# Substitutions in a minibinder directed against a bacterial phosphatase

The target was a bacterial phosphatase.

Target sequence: MIKLKTQFIPRVLNFVNPKICIYDLDGTIIDSSHRAKYDENGILDLEHWKENSTKDNIFQDTLLPLYWQLRNDYENGNIVVICTARELGKYDLEFIHSMGIYYDYIYSRPKDNPTKDEILKNAQLRHFWNFKQFRKLSKLFYDDKIDNLRQIRKLGNVDCVNAKSWNNRFA

Starting binder sequence: MSYSLRQSTSFDPEEDQPFYILNVVDDETDNSVATIGYYDNPKRPVSFSYQPGYDEELDPDREFDTLDEALAAVEEYLSR

Folding the sequences together gives this model.
């Protein structure tokens, strides 16, 4: 049985034209490199990642400079979307909330879903291009992976920003 | 399964009136799974959208006459 709880948390958006500002987590607003391992093809070792996604390790993650852009977007009444290929658990959410990472929408990898990152994100984000009240709004997409930037650019009417380049400029 | 509705408000300059969004979120993951959009005007339709599967064609918003009908559609969608 599905239970639907009504909880109204009012947030006033920019009245004229809010932007939809979409942020990846790892490598974009969070530096989690201390617990990541990659194989010879540059593919994340998922078993290593899962084994090292303990509370203590997650809470050693740090914020990247692009976090302040996300914070500014939220405070200015833009729509802030987090879109991560990470499976989010209780400690991931606890860390996100404790660090003041504010958002209106969050999308994460469904448990045990093997879909490639760029395909998953494209599917999850199409809503912002289809839904009447979002379709006309300007969109920004921040991600550190080229495949994700390329795939999201196919949706059109979006400025795709390489988060690695952005963050390195302020390092 | 447990879900919450989170409301936000904006203004639609093309329609020259306030606009309301109900974001349907999964309480376990905080993920958004559906959106309802409506105006404070009973003559405007209530829009409902959900995330399509990766191989589905993009589908336009579903529309309803009332918020209650849209909420019923959300419950049906979430029960699939």
């Amino acid at each position: 049985m599905i239970k639907l709880k009504t909880q109204f948390i009012p947030r006033v958006l920019n009245f004229v034209n809010p932007k939809i500002c979409i942020y990846d987590l790892d490598g974009t607003i969070i530096d989690s490199s201390h617990r990541a391992k990659y194989d010879e093809n540059g593919i994340l070792d998922l078993e290593h990642w899962k084994e090292n996604s303990t509370k203590d390790n997650i809470f050693q993650d740090t914020l990247l400079p692009l976090y302040w852009q996300l914070r500014n977007d939220y405070e200015n009444g833009n729509i802030v979307v987090i879109c991560t290929a990470r499976e989010l658990g209780k400690y991931d959410l606890e860390f996100i909330h404790s660090m003041g990472i504010y958002y209106d929408y969050i999308y994460s990898r469904p448990k045990d879903n093997p879909t490639k990152d760029e395909i998953l994100k494209n599917a999850q984000l199409r809503h912002f291009w289809n839904f009447k009240q979002f379709r006309k709004l300007s969109k920004l997409f921040y991600d550190d992976k080229i495949d994700n930037l390329r795939q999201i650019r196919k949706l059109g009417n979006v400025d795709c920003v390489n988060a690695k380049s952005w963050n390195n400029r302020f390092a | 399964m447990s879900y919450s509705l989170r409301q936000s408000t904006s203004f639609d300059p093309e329609e020259d009136q306030p606009f309301y969004i109900l974001n349907v979120v999964d309480d376990e993951t905080d993920n958004s799974v559906a959106t309802i959009g409506y105006y404070d005007n009973p003559k405007r339709p209530v829009s409902f959208s959900y995330q399509p599967g990766y191989d589905e064609e993009l589908d336009p918003d579903r529309e309803f006459d009332t918020l209650d009908e849209a909420l019923a559609a959300v419950e049906e969608y979430l029960s699939r």

All structures and binding outcomes described here were computed, not measured.

## 1. p.Ser4Trp/p.Ser32Ala

The predicted effect of p.Ser4Trp/p.Ser32Ala on binding, judged against the starting design, was a reduction. Binder Trp4 rested against target Lys5, which serine had only grazed. Ala32 kept contact with target Tyr105 but lost Tyr107 and a backbone hydrogen bond to Ile106. The binder's first strand also lost backbone bonds to target Lys5, Arg11 and Leu13, suggesting poorer strand pairing. The starting design remained the parent.

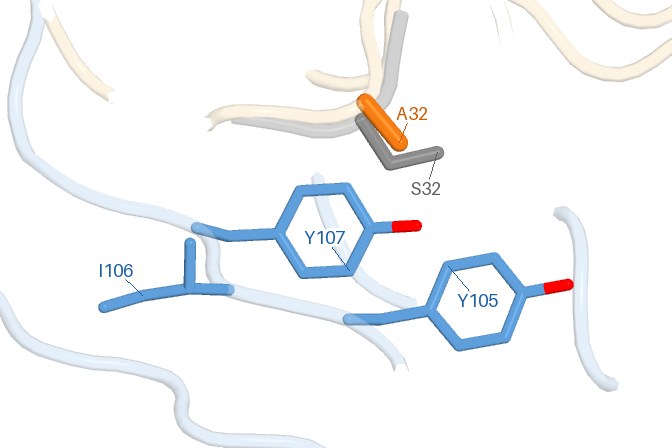
Binder p.Ser32Ala, with the old side chain gray, the new one orange, and target Tyr105, Ile106 and Tyr107 blue. The close-ups each come from a single predicted structure, whose polar contacts are dashed; some don't hold up in repeat predictions, and the text doesn't count them.

## 2. p.Gln7Pro/p.Thr35Asp

When the binder took on p.Gln7Pro/p.Thr35Asp, its predicted engagement with the target was enhanced. In the first strand, Pro7 retained glutamine's contact with target Phe8, adding Pro10 and a backbone hydrogen bond to Arg11. In the third strand, Asp35 preserved threonine's contacts with target His127 and Phe131 and gained a hydrogen bond to Tyr105. Proline's rigidity, the carboxylate's ability to accept hydrogen bonds, or both may have helped. This variant became the parent.

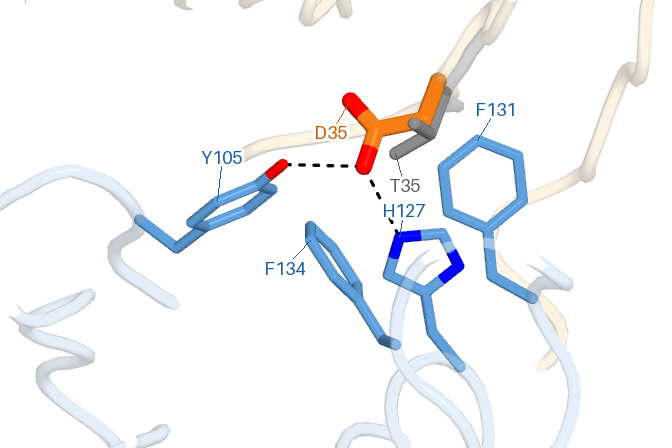
Binder p.Thr35Asp with target Tyr105, His127, Phe131 and Phe134.

## 3. p.Ser32Asp/p.Asp35Pro

For p.Ser32Asp/p.Asp35Pro, binding was expected to be far weaker than the parent's. The variant could not be placed reliably on the target, so its contacts were unknown. Proline cannot reproduce the hydrogen bonds from binder Asp35 to target Tyr105 and His127, and Asp32 introduced charge where serine had met target Tyr105 and Tyr107. Either could have contributed, and neither was kept.

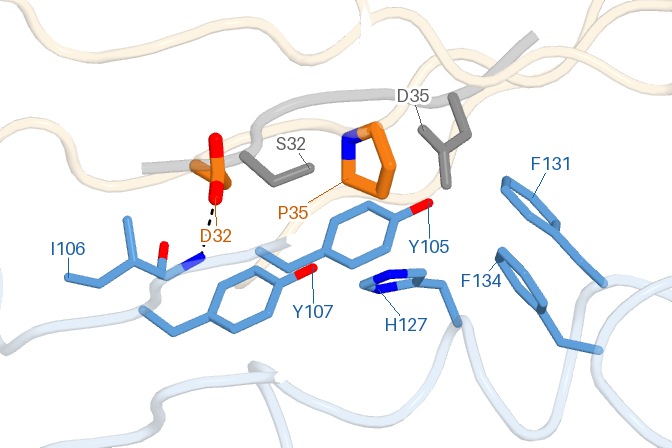
Binder p.Ser32Asp/p.Asp35Pro with target Tyr105, Tyr107, His127 and Phe131.

## 4. p.Tyr3Ile/p.Asn23Trp/p.Gln51Trp

The binder bearing p.Tyr3Ile/p.Asn23Trp/p.Gln51Trp was predicted to engage the target much less tightly than the parent. Ile3 still touched target Ile2, Trp23 added a hydrogen bond to target Tyr105, and Trp51 met target Phe131 instead of Tyr107. However, the binder shifted and lost backbone bonds to target Arg11 and Leu13, perhaps to accommodate the bulky indole rings. The parent was retained.

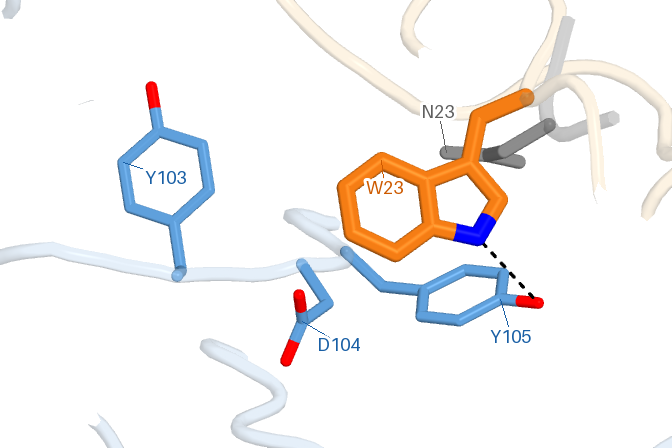
Binder p.Asn23Trp with target Tyr103, Asp104 and Tyr105.

## 5. p.Ile21Gln/p.Asp35Trp

In the models, p.Ile21Gln/p.Asp35Trp appeared strongly detrimental to binding. Second-strand Ile21 had lain against target Phe131 and Phe134, whereas glutamine hydrogen-bonded to Tyr105. Binder Trp35 contacted those phenylalanines but gave up aspartate's hydrogen bonds to target Tyr105 and His127. This exchange of polar and nonpolar roles probably suited the surface poorly, and it was not carried forward.

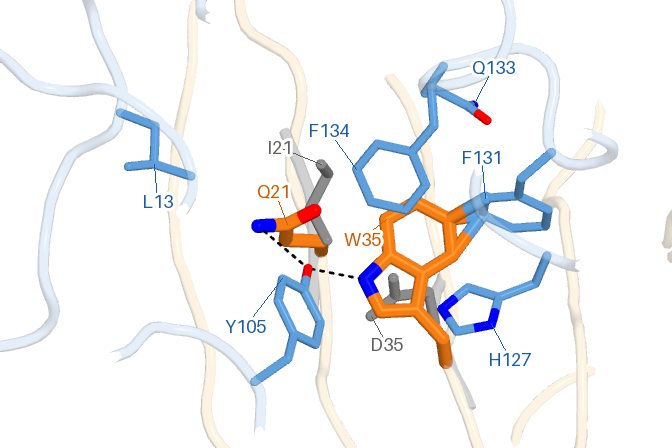
Binder p.Ile21Gln/p.Asp35Trp with target Tyr105, His127, Phe131 and Phe134.

## 6. p.Pro7Gln/p.Asp30His/p.Glu75Gly

The computed effect of p.Pro7Gln/p.Asp30His/p.Glu75Gly was a reduction in binding relative to the parent. Restoring Gln7 loosened contact with target Phe8 and Pro10 and removed the backbone bond to Arg11, consistent with a role for proline. Loop residue His30 kept a hydrogen bond to target Tyr103 but leaned on Leu93. Binder position 75 remained peripheral, although glycine may have destabilized its helix. The parent was kept.

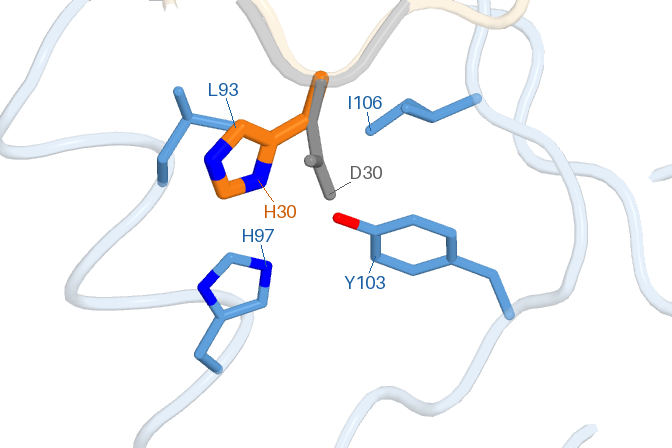
Binder p.Asp30His with target Leu93, His97, Tyr103 and Ile106.

## 7. p.Asp30Glu/p.Gln51Leu/p.Tyr54Gly

With p.Asp30Glu/p.Gln51Leu/p.Tyr54Gly, the binder's predicted engagement was impaired. The longer Glu30 reached target Leu93 and His97 while still bonding to Tyr103, and Leu51 touched target His127 as well as Tyr107. Gly54 lost tyrosine's faint contacts. Backbone bonds to target Arg11 and Leu13 also disappeared, possibly outweighing the gains in these loops. The parent was unchanged.

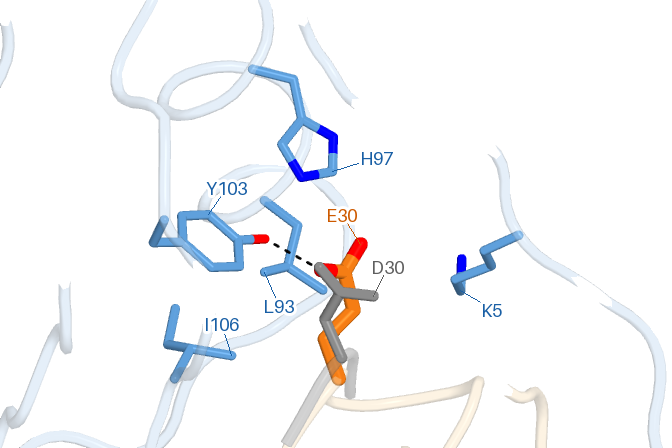
Binder p.Asp30Glu with target Lys5, Leu93, His97 and Tyr103.

## 8. p.Ser4Thr/p.Ser8Ile

For p.Ser4Thr/p.Ser8Ile, binding was expected to be stronger than the parent's. Ile8 kept serine's contacts with target Arg11 and Leu13 and extended to Tyr105, while Thr4 only brushed the target. Binder Met1 and Tyr3 gained backbone bonds to target Lys3. Both new side chains are β-branched, which favors extended structure and may have steadied the first strand. This variant became the parent.

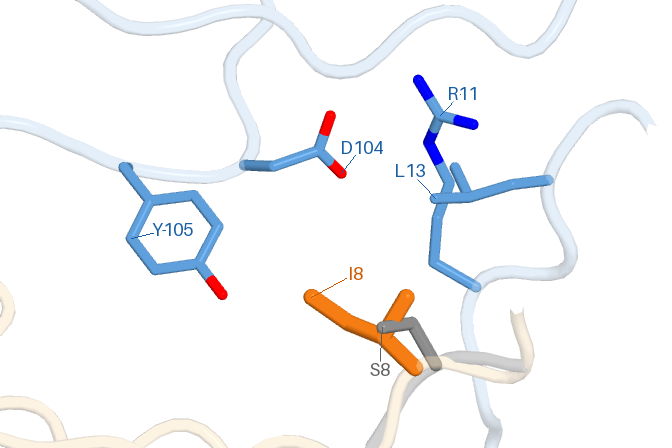
Binder p.Ser8Ile with target Arg11, Leu13, Asp104 and Tyr105.

## 9. p.Tyr3Asp/p.Ile21Tyr/p.Glu63Asp

The binder bearing p.Tyr3Asp/p.Ile21Tyr/p.Glu63Asp was modelled as binding far less tightly than the parent. Asp3 lost tyrosine's packing against target Ile2 and Leu4 and its backbone bonds to Lys3 and Lys5. Tyr21 spread from target Phe134 onto Phe131 and Gln133, while Asp63 lost a marginal contact. The binder shifted and its strand pairing rearranged, plausibly because of charge beside nonpolar residues or extra bulk at position 21. The variant was discarded.

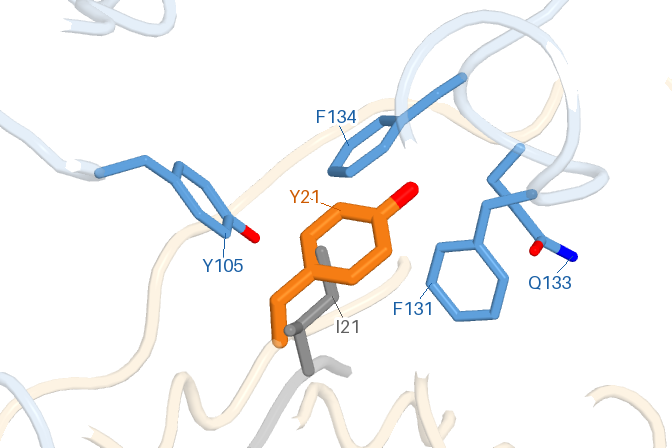
Binder p.Ile21Tyr with target Tyr105, Phe131, Gln133 and Phe134.

## 10. p.Phe11Val/p.Ser47Trp

The pair p.Phe11Val/p.Ser47Trp appeared detrimental to predicted binding. First-strand Phe11 had rested on target Phe15, which the shorter valine scarcely reached. Fourth-strand Trp47 found no stable partner, whereas serine had contacted target Phe131. One side chain may have been too small and the other too large. Neither was retained.

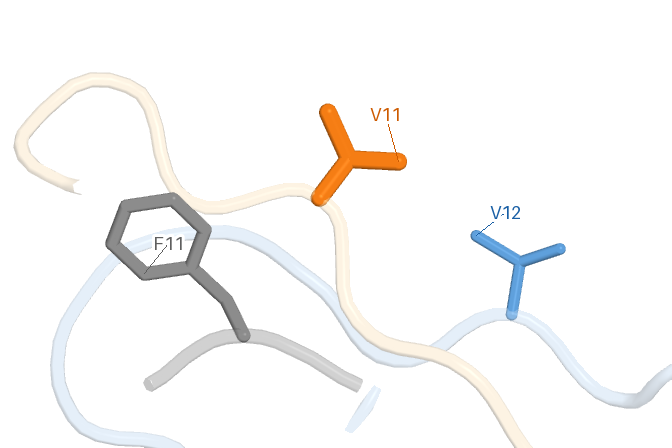
Binder p.Phe11Val with target Val12, the old binder superimposed on the new pose.

## 11. p.Arg6Ile/p.Tyr54Asp

Judged against the parent, the predicted effect of p.Arg6Ile/p.Tyr54Asp was reduced binding. Ile6 contacted target Gln7 as arginine had, and Asp54 lost only glancing contacts. Elsewhere, binder Asp30 exchanged packing against target Tyr103 for a hydrogen bond to His97. These modest changes did not clearly explain the result. The parent was kept.

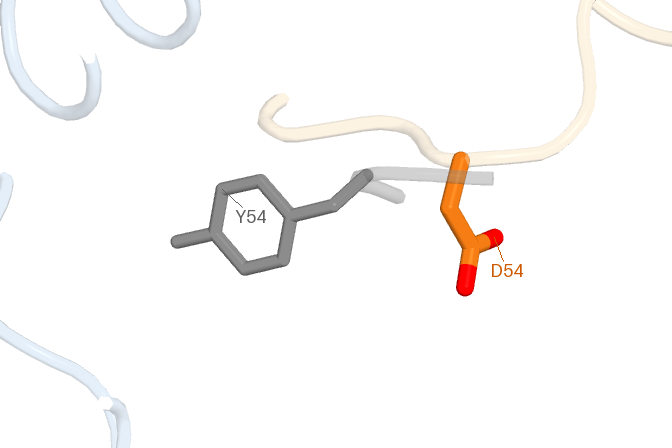
Binder p.Tyr54Asp, the old binder superimposed on the new pose, with no target residue near enough to draw.

## 12. p.Phe19Lys/p.Asp30Gly

When the binder took on p.Phe19Lys/p.Asp30Gly, its modelled engagement was severely impaired. Second-strand Lys19 hardly reached target Gln133, against which phenylalanine had packed. Gly30 lost aspartate's hydrogen bond to target Tyr103 and its packing with Leu93, Tyr103 and Ile106. Weakening separate parts of the interface at once may explain the size of the decline. The variant was dropped.

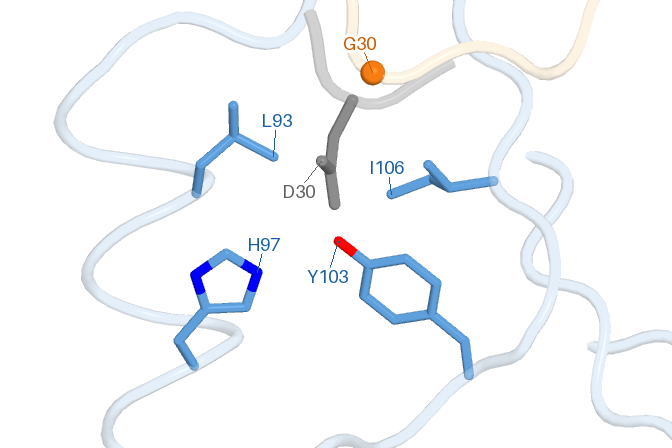
Binder p.Asp30Gly with target Leu93, His97, Tyr103 and Ile106.

## 13. p.Asn31Gln/p.Gln51Leu/p.Asp61Pro

For p.Asn31Gln/p.Gln51Leu/p.Asp61Pro, expected binding was stronger than the parent's. Among these loop residues, Gln31 kept a hydrogen bond to target Ser108 but left Tyr107, and Pro61 made no lasting contact. Leu51 lay against target Tyr105 and His127 rather than Tyr107 and Gln124. Binder Glu15 also gained a salt bridge to target Lys132. Leucine plausibly suited the aromatic rings, but it had also appeared in the weaker variant 7 and could not be credited alone. This variant became the parent.

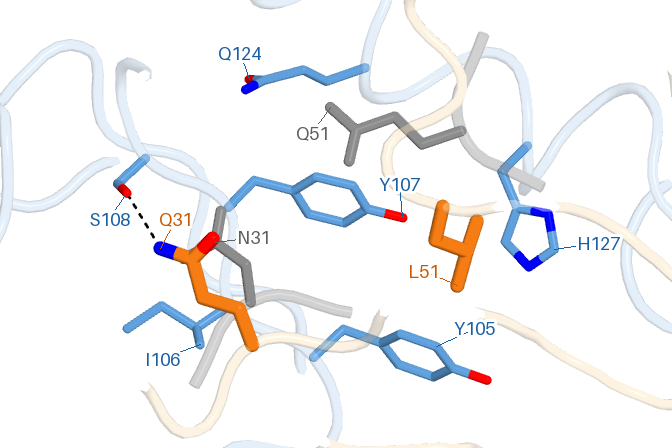
Binder p.Asn31Gln/p.Gln51Leu with target Tyr105, Tyr107, Ser108, Gln124 and His127.

## 14. p.Ile36Gln/p.Pro52Lys

The binder bearing p.Ile36Gln/p.Pro52Lys was predicted to hold the target far less tightly than the parent. Lys52 lost proline's packing against target Tyr107 and Gln124, and may have made its loop more flexible. Third-strand position 36 had little target contact before or after, so any effect there may have involved the binder's own fold. The parent was retained.

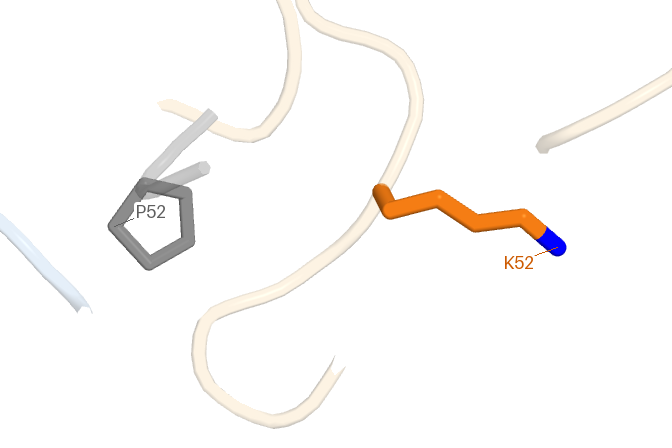
Binder p.Pro52Lys, the old binder superimposed on the new pose, with no target residue within drawing range.

## 15. p.Thr4Ser/p.Ile8Leu

In the predictions, p.Thr4Ser/p.Ile8Leu appeared detrimental to binding. Ser4 gave up threonine's packing with target Lys5 and Gln7, and Leu8 kept target Tyr105 but exchanged Leu13 for Arg11. Binder Phe19 also lost target Phe134 and Leu137. As in variant 8, the result suggested a preference for β-branching without separating the two positions. The parent was kept.

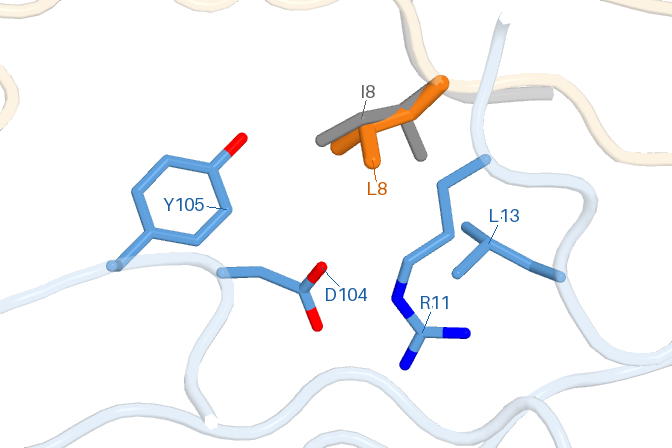
Binder p.Ile8Leu with target Arg11, Leu13, Asp104 and Tyr105.

## Final design and the target's preferences

Variant 13 was the best overall, with a confidently modelled interface and far better predicted binding than the starting design. It carried p.Ser4Thr/p.Gln7Pro/p.Ser8Ile/p.Asn31Gln/p.Thr35Asp/p.Gln51Leu/p.Asp61Pro.

Final binder sequence: MSYTLRPITSFDPEEDQPFYILNVVDDETDQSVADIGYYDNPKRPVSFSYLPGYDEELDPPREFDTLDEALAAVEEYLSR

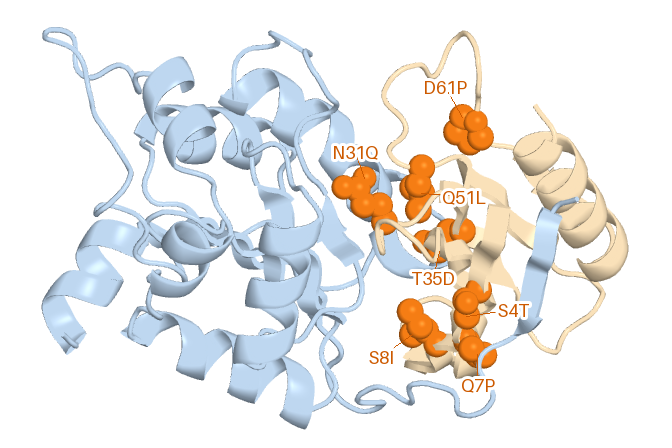
The final complex, with the target pale blue, the binder pale orange, and side chains differing from the start as orange spheres.

Because substitutions were always combined, preferences at single positions remained inferences. The predictions favored a first strand whose backbone paired with the target between Lys3 and Leu13. That strand carried β-branched Thr4 and Ile8, rigid Pro7, and aromatic Tyr3 and Phe11 against target Ile2 and Phe15, respectively.

Across the binder's sheet, they favored nonpolar Phe19 and Ile21 against target Phe134, beside a compact hydrogen-bond acceptor, Asp35, facing target Tyr105 and His127. In the loops, they favored Asp30 at target Tyr103, a polar residue 31 at target Ser108, Leu51 at target Tyr105 and His127, and Pro52 at target Tyr107 and Gln124.

The predictions disfavored variants with tryptophan at binder positions 4, 23, 35, 47 or 51, new charge at 3, 19, 32, 52 or 54, or replacements for Ile21, Asp30 or Asp35. Added side-chain contacts generally did not compensate for lost backbone pairing along the first strand.